# Fitting a minibinder to phosphoheptose isomerase

A phenylalanine projects from a helix of the target, a gammaproteobacterial phosphoheptose isomerase, into a largely hydrophobic surface. An 88-residue minibinder is modelled across this site. All structures and outcomes here are computational predictions, and none comes from an experiment.

Target sequence: MYQDLIRNELNEAAETLANFLKDDANIHAIQRAAVLLADSFKAGGKVLSCGNGGSHCDAMHFAEELTGRYRENRPGYPAIAISDVSHISCVGNDFGFNDIFSRYVEAVGREGDVLLGISTSVTLQT

Starting binder: DDDDDDDDDVVRVLVRLLARLMVSLAFAPKKGGGKKKKESLLEQNPQMQEVVKVLPRRDVPNPVVNAVPIPLDDNGNGEVVLLPMRRN

In silico complex, binder last:
Amino acid sequence: MYQDLIRNELNEAAETLANFLKDDANIHAIQRAAVLLADSFKAGGKVLSCGNGGSHCDAMHFAEELTGRYRENRPGYPAIAISDVSHISCVGNDFGFNDIFSRYVEAVGREGDVLLGISTSVTLQT
Amino acid sequence: DDDDDDDDDVVRVLVRLLARLMVSLAFAPKKGGGKKKKESLLEQNPQMQEVVKVLPRRDVPNPVVNAVPIPLDDNGNGEVVLLPMRRN
Repeated sequence: MYQDLIRNELNEAAETLANFLKDDANIHAIQRAAVLLADSFKAGGKVLSCGNGGSHCDAMHFAEELTGRYRENRPGYPAIAISDVSHISCVGNDFGFNDIFSRYVEAVGREGDVLLGISTSVTLQT
Repeated sequence: DDDDDDDDDVVRVLVRLLARLMVSLAFAPKKGGGKKKKESLLEQNPQMQEVVKVLPRRDVPNPVVNAVPIPLDDNGNGEVVLLPMRRN
């Protein structure tokens, strides 16, 4: 019988989102992030997105929704996820796994660009 | 028809995408056991600390102001951090 488990998992996610919405500071932070990215695009910049594990998937998805489209027809916006597995493995092996994002930003990032980093944990134990 | 140009289309797209990202993160697998958040992702995440060292910038940005908490079921142990590489 897995129906109660399914309901509980979905209800936890809904409650997490509801709690997030209660704090207007979260809404203001989203608006600030949107304006910051918009200003970069208007100035000719691009966004680089990054994350590990599931956050890596989220970073790729965010970039794809900018270069493609979401819901309505509109121009593509410049976005690149740090996702080249050859880069990640080479840099991880040669410089260390802590350098996989920084090395890419150093090579590809330009003045006016924005890095968008996603992490669901602030503690990293190697 | 206002004082500024109509930048709504770009900002509207970004608000929608960031909101959808937060929704997606609310359904992410739960990671228990974060302590109360006193420090930013940048202070505790070595990968982001290395990024800050190499940002192509003229001035030091304020990364703490550019953080969006992730909708987790505890104190928001994760963040979406935006690190601008100095605007012209």

That phenylalanine is Phe62, and the binder's first helix meets it with Leu17 and Leu18. The binder's second strand pairs with the target backbone between Gly112 and Ser119, its first strand lies against target Ala29 and Ile30, and its third helix covers target Asn98 to Glu106. Every mutation is in the binder. Each variant is built on and compared with the current lead, initially the starting design.

## 1. Arg58Glu/Asn66His/Leu83Lys

Predicted binding is reduced. Lys83 loses both the packing and the backbone hydrogen bond that leucine makes with target Leu115, while position 66 lets go of target Leu36. Position 58 has no lasting contact either way. A charge probably suits this greasy strand poorly.

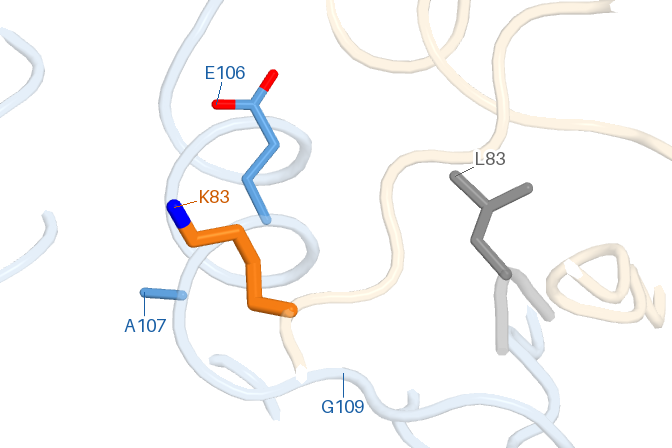
Leu83Lys near target Glu106, Ala107 and Gly109 (blue), with the old side chain gray, the new one orange and the old binder superposed on the new pose. Throughout, dashed lines are the polar contacts of just the one model drawn; the description keeps to bonds found in a majority of the models.

## 2. Leu83Ala/Asn88Lys

This variant ranks worse. Ala83 keeps the backbone hydrogen bond to target Leu115 but no longer packs against it, and position 88 loses only a glancing contact. Strand pairing alone seems not to replace the leucine's bulk.

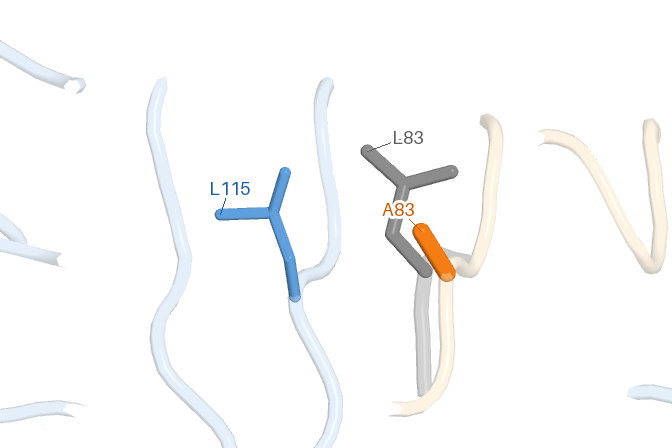
Leu83Ala beside target Leu115.

## 3. Val13Ile/Val68Ile

The predicted gain is large, and this becomes the current lead. Where Val68 rests on target Ala29 and Ile30, Ile68 spans Ala29, Arg32, Ala33 and Leu36. Ile13 keeps target Arg74 but loses Tyr77. The extra methyl group at 68 plausibly fits the helix face better, although the two mutations arrive together.

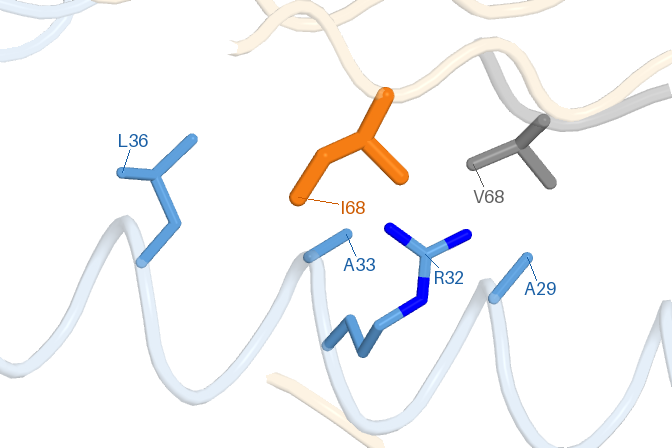
Val68Ile against target Ala29, Arg32, Ala33 and Leu36, with the old binder superposed.

## 4. Asp3Phe/Leu41Met

Predicted binding is essentially unchanged, so neither mutation is kept. Met41 adds target Gly117, Ile118 and Val122 to the leucine's contact with Ser119, while position 3 stays free. A broader footprint does not automatically help.

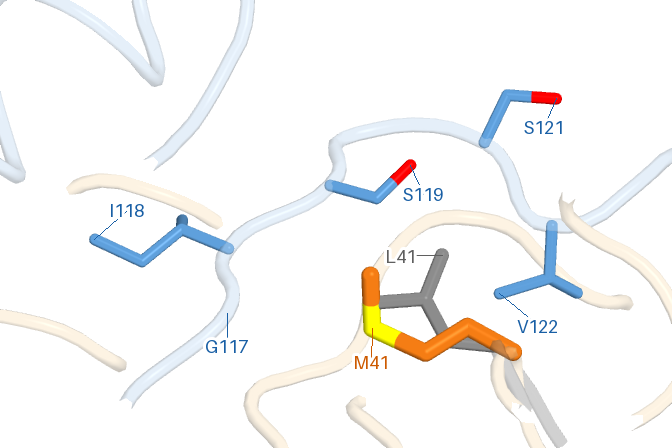
Leu41Met beside target Gly117, Ile118, Ser119 and Val122.

## 5. Glu50Arg/Val65Ala

The pair ranks about level with the current lead, which stays. Arg50 turns a like-charge encounter with target Asp99 into a salt bridge, and position 65 remains unengaged. Water may screen these charges enough that pairing them earns little.

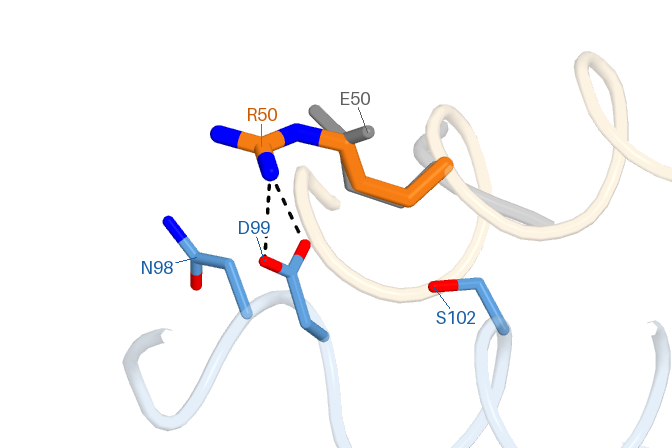
Glu50Arg near target Asn98, Asp99 and Ser102.

## 6. Ile13Thr/Leu18Arg/Ala26Val

The modelled interaction gets much weaker. The binder cannot be placed reliably, so only the old contacts are informative. Leu18 sits among target Ile30, Ala33, Ala34 and Phe62, where burying arginine should be costly. Changing Ile13, against target Arg74, or Ala26, against target Ala13, Thr16 and Leu17, may also contribute.

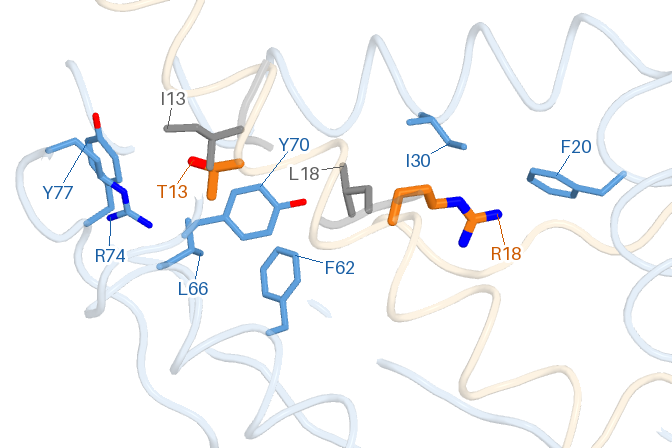
Leu18Arg and Ile13Thr laid onto the earlier pose, near target Ile30, Phe62, Arg74 and Tyr77.

## 7. Leu25Val/Leu41Met/Asn77Asp

This brings a large predicted loss. Val25 settles against target Asp58, which leucine only brushes, and Asp77 puts a charge near target Ser119, Ser121 and Val122. Elsewhere, the first helix loses packing on target Leu10, Thr16 and Ile30. Since variant 4 tolerates Met41, suspicion falls on the other two mutations.

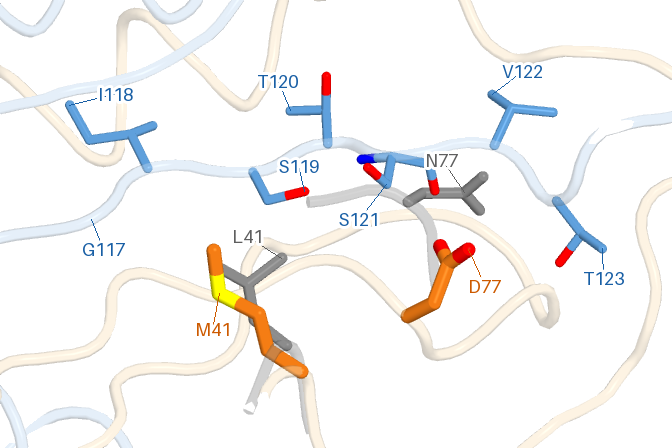
Leu41Met and Asn77Asp along target Gly117 to Thr123.

## 8. Glu50Gly/Val60Gly

There is no appreciable predicted change, and the current lead stands. Gly50 gives up packing on target Asn98 but also removes the charge beside Asp99, while position 60 remains off the interface. The effects may cancel, or both may be small.

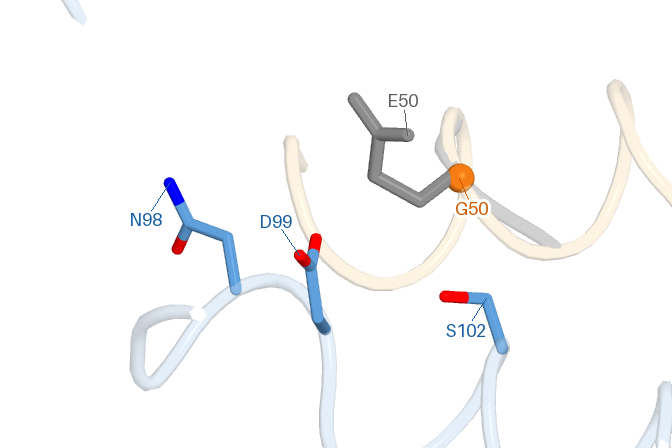
Glu50Gly near target Asn98, Asp99 and Ser102.

## 9. Leu14Phe/Leu18Glu/Gly78Asn

These mutations are predicted to impair binding severely. No trustworthy pose emerges. Glutamate, like arginine earlier, would bring a charge into the nonpolar pocket around binder Leu18. Phenylalanine may also crowd the space Leu14 fills among target Ala34, Leu37, Ala38, Phe41 and Leu66, and the loop may miss its flexible glycine.

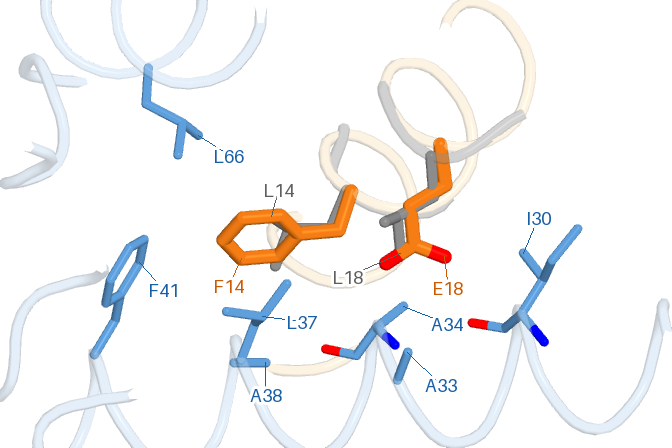
Leu14Phe and Leu18Glu among target Ile30, Ala34, Leu37, Phe41 and Leu66.

## 10. Glu50Leu/Asn77Phe/Leu82Phe

The variant ranks far worse. Leu82 nestles among target Ala33, Leu36, Leu37, Val114 and Leu116, whereas Phe82 holds none of them, perhaps because the ring is too large. The binder shifts, bringing Leu50 onto target Leu116 and breaking the hydrogen bond from Gln47 to target Asn52. Phe77 finds no stable partner.

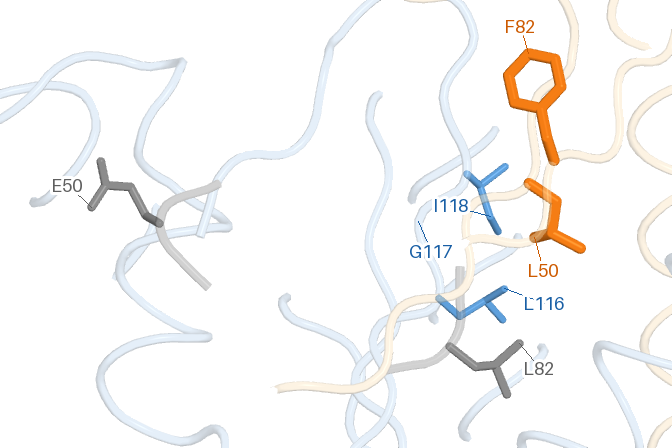
Leu82Phe and Glu50Leu near target Leu116, Gly117 and Ile118, with the old binder superposed.

## 11. Val15Ile/Val80Pro/Arg86Glu

Predicted binding falls sharply. The binder adopts a different pose, losing the packing of Val80 on target Leu116 and Ile118 and of Arg86 on target Glu111; position 15 stays marginal. Proline lacks an amide hydrogen and restricts the backbone, so a disrupted strand is a likely cause.

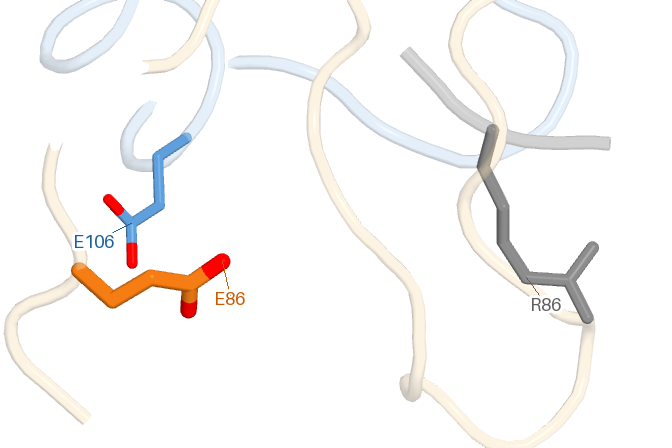
Arg86Glu near target Glu106, with the old binder superposed.

## 12. Leu14Gln/Ile68Arg

The result is a large predicted loss. In a shifted pose, Arg68 merely grazes target Ala25 and Ala29, abandoning the helix face that isoleucine covers. Gln14 keeps most of the leucine's neighbours but loses target Leu66. Both mutations offer polar groups to mostly nonpolar surfaces, which probably explains the cost.

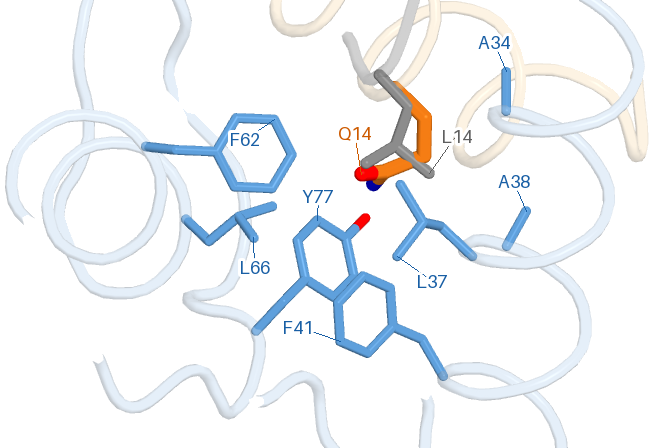
Leu14Gln among target Ala34, Leu37, Ala38, Phe41 and Leu66.

## 13. Ile13Val/Val60Tyr

The modelled interaction is about as strong as before, and the current lead is retained. Val13 loosens the contact with target Arg74, and Tyr60 engages nothing. Reverting position 13 at so little cost points to Ile68 as the likelier source of the gain in variant 3.

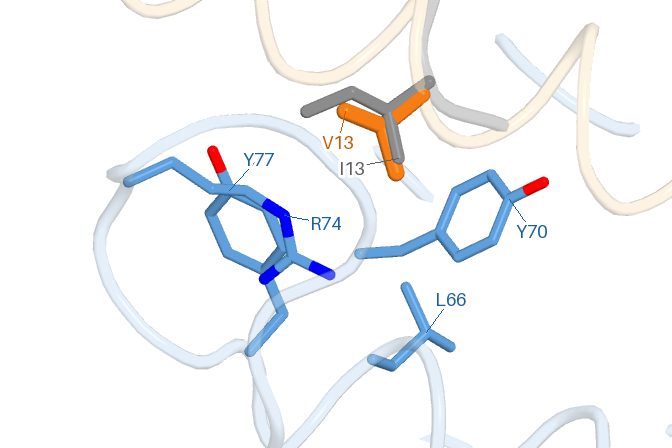
Ile13Val near target Leu66, Tyr70, Arg74 and Tyr77.

## 14. Arg16Glu/Gly76Phe

Predicted binding is greatly reduced. Phe76 gains packing on target Thr16 and Thr120, but binder Ile68 slides from target Arg32 and Leu36 toward Phe20 and Ile30. Position 16 has no persistent contact before or after. Replacing the loop glycine may displace the adjoining strand.

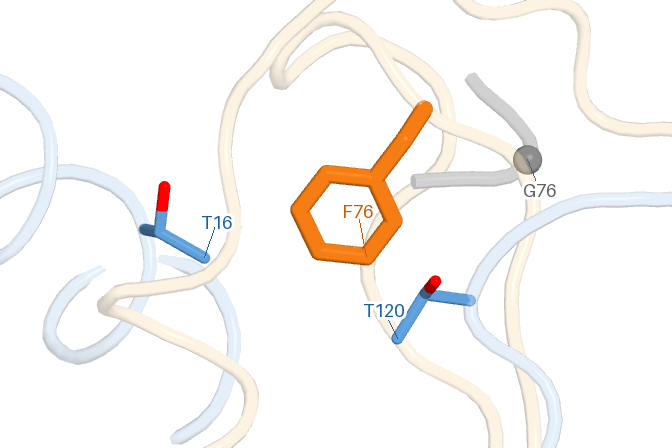
Gly76Phe against target Thr16 and Thr120, with the old binder superposed.

## 15. Ala26Met/Lys31Pro/Pro84Leu

The modelled interaction gets weaker. Met26 trades target Ala13 for Phe20, Leu84 trades target Leu36 for Gly112, and Pro31 loses faint loop contacts. Binder Val23 and Phe27 also lose packing, which suggests that methionine may crowd the end of the first helix.

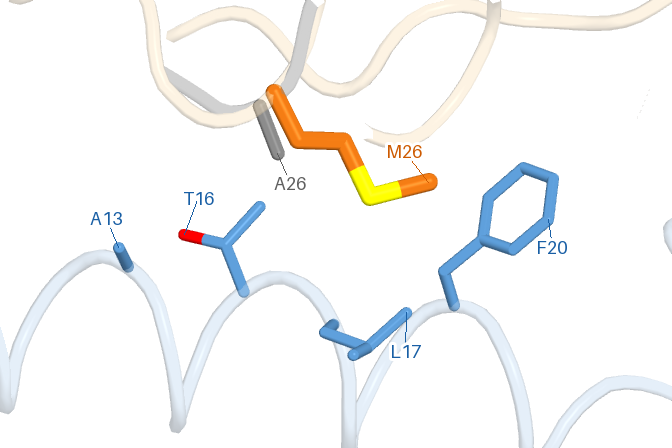
Ala26Met near target Ala13, Thr16, Leu17 and Phe20.

## 16. Leu55Ala/Gly76Thr/Val81Gln

This combination ranks far worse. Gln81 keeps the backbone hydrogen bond to target Gly117 but loses the valine's packing there. Ala55 loses a light touch on target Val105, Thr76 stays peripheral, and the pose shifts. Removing either a strand-favoring valine or the loop glycine could be responsible.

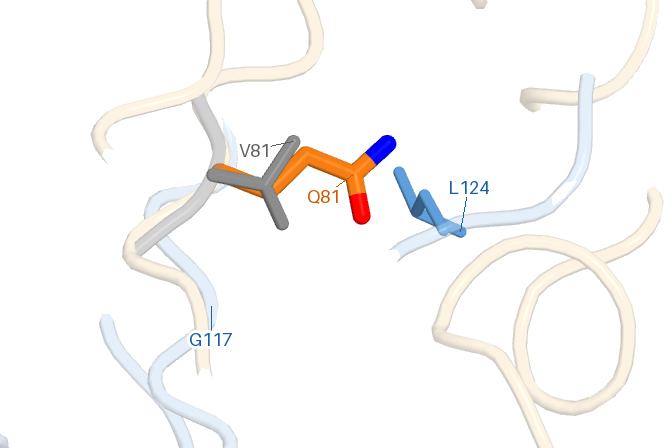
Val81Gln near target Gly117 and Leu124.

## 17. Ile68Val/Asn77Asp

The pair is predicted to impair binding greatly. Val68 returns to target Ala29 and Ile30, releasing Arg32, Ala33 and Leu36, while Asp77 only skims the target loop. This fits an important role for Ile68, but every variant that replaces Asn77 also fares badly, so the blame cannot be divided.

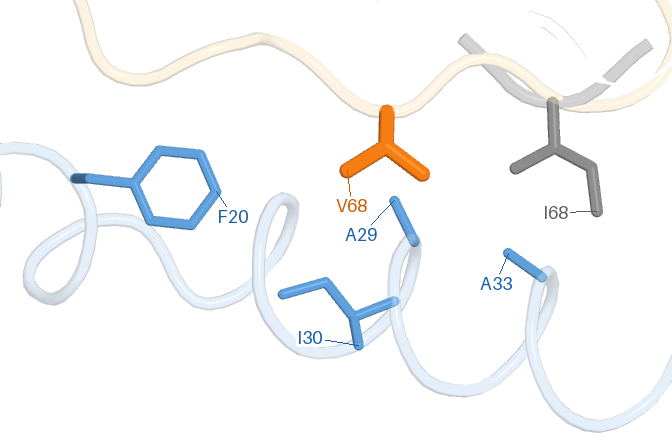
Ile68Val near target Phe20, Ala29, Ile30 and Ala33, with the old binder superposed.

## 18. Arg12Asp/Leu17Phe/Gln47Lys

A large predicted loss follows. Gln47 hydrogen-bonds to target Asn52 and the Phe97 backbone and packs against Asn98 and Phe101; Lys47 does none of this. Phe17 retains target Phe62, Glu65 and Leu66, and position 12 stays unengaged. The likeliest cause is losing the glutamine amide, which can both donate and accept hydrogen bonds.

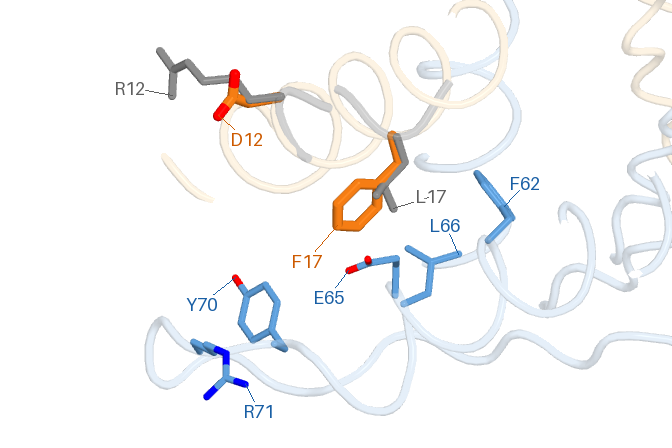
Leu17Phe and Arg12Asp with target Phe62, Glu65, Leu66 and Arg71.

## 19. Asp3Phe/Asp9Val/Arg58Met

Predicted binding is improved, and this becomes the current lead. Arg58 has no settled partner, whereas Met58 lies against target Val105, Glu106 and Gly109, extending the third helix's footprint with a flexible, nonpolar chain. Positions 3 and 9 make no lasting contact before or after. Met58 is the natural explanation, though removing two negative charges may also matter.

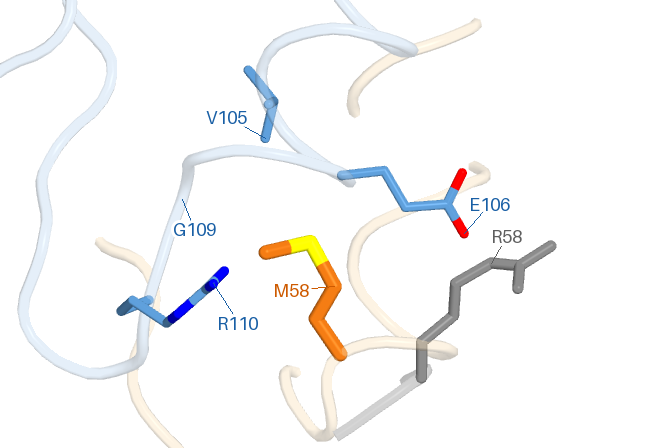
Arg58Met against target Val105, Glu106, Gly109 and Arg110.

## The resulting design and its lessons

The best design is variant 19, which carries Asp3Phe/Asp9Val/Val13Ile/Arg58Met/Val68Ile. It ranks far better than the start, and its interface is predicted with confidence.

Final binder: DDFDDDDDVVVRILVRLLARLMVSLAFAPKKGGGKKKKESLLEQNPQMQEVVKVLPRMDVPNPVVNAIPIPLDDNGNGEVVLLPMRRN

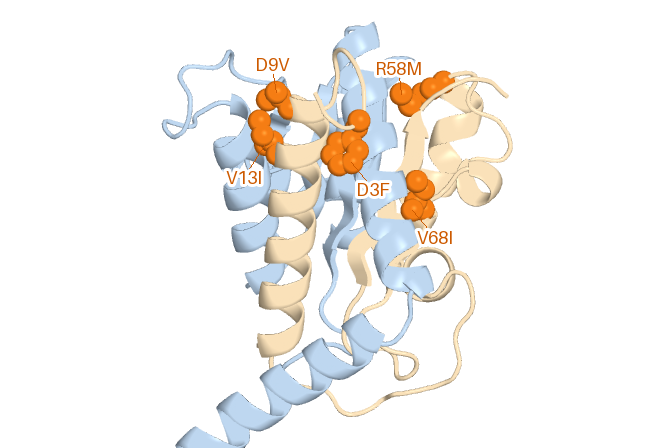
The final complex, with the target pale blue, the binder pale orange and side chains that differ from the start as orange spheres.

The predictions favor aliphatic side chains of well-matched size. On the binder, that means Leu14, Leu17 and Leu18 over the patch around target Phe41 and Phe62, Ile68 against target Ala33 and Leu36, and methionine at 58 beside target Val105. They also favor an intact second strand, with Val80, Val81, Leu82 and Leu83 adding nonpolar packing to the backbone pairing, and Gln47 as a polar anchor at target Asn52.

Because the mutations come in groups, these preferences are inferences. Binder position 13 appears to accept valine or isoleucine, 41 leucine or methionine, and 50 glutamate, arginine or glycine. The better-ranked designs avoid charges at 18, 68 and 83, proline at 80 and aromatic bulk at 14 and 82, and they leave the loop's Gly76 and Asn77 in place.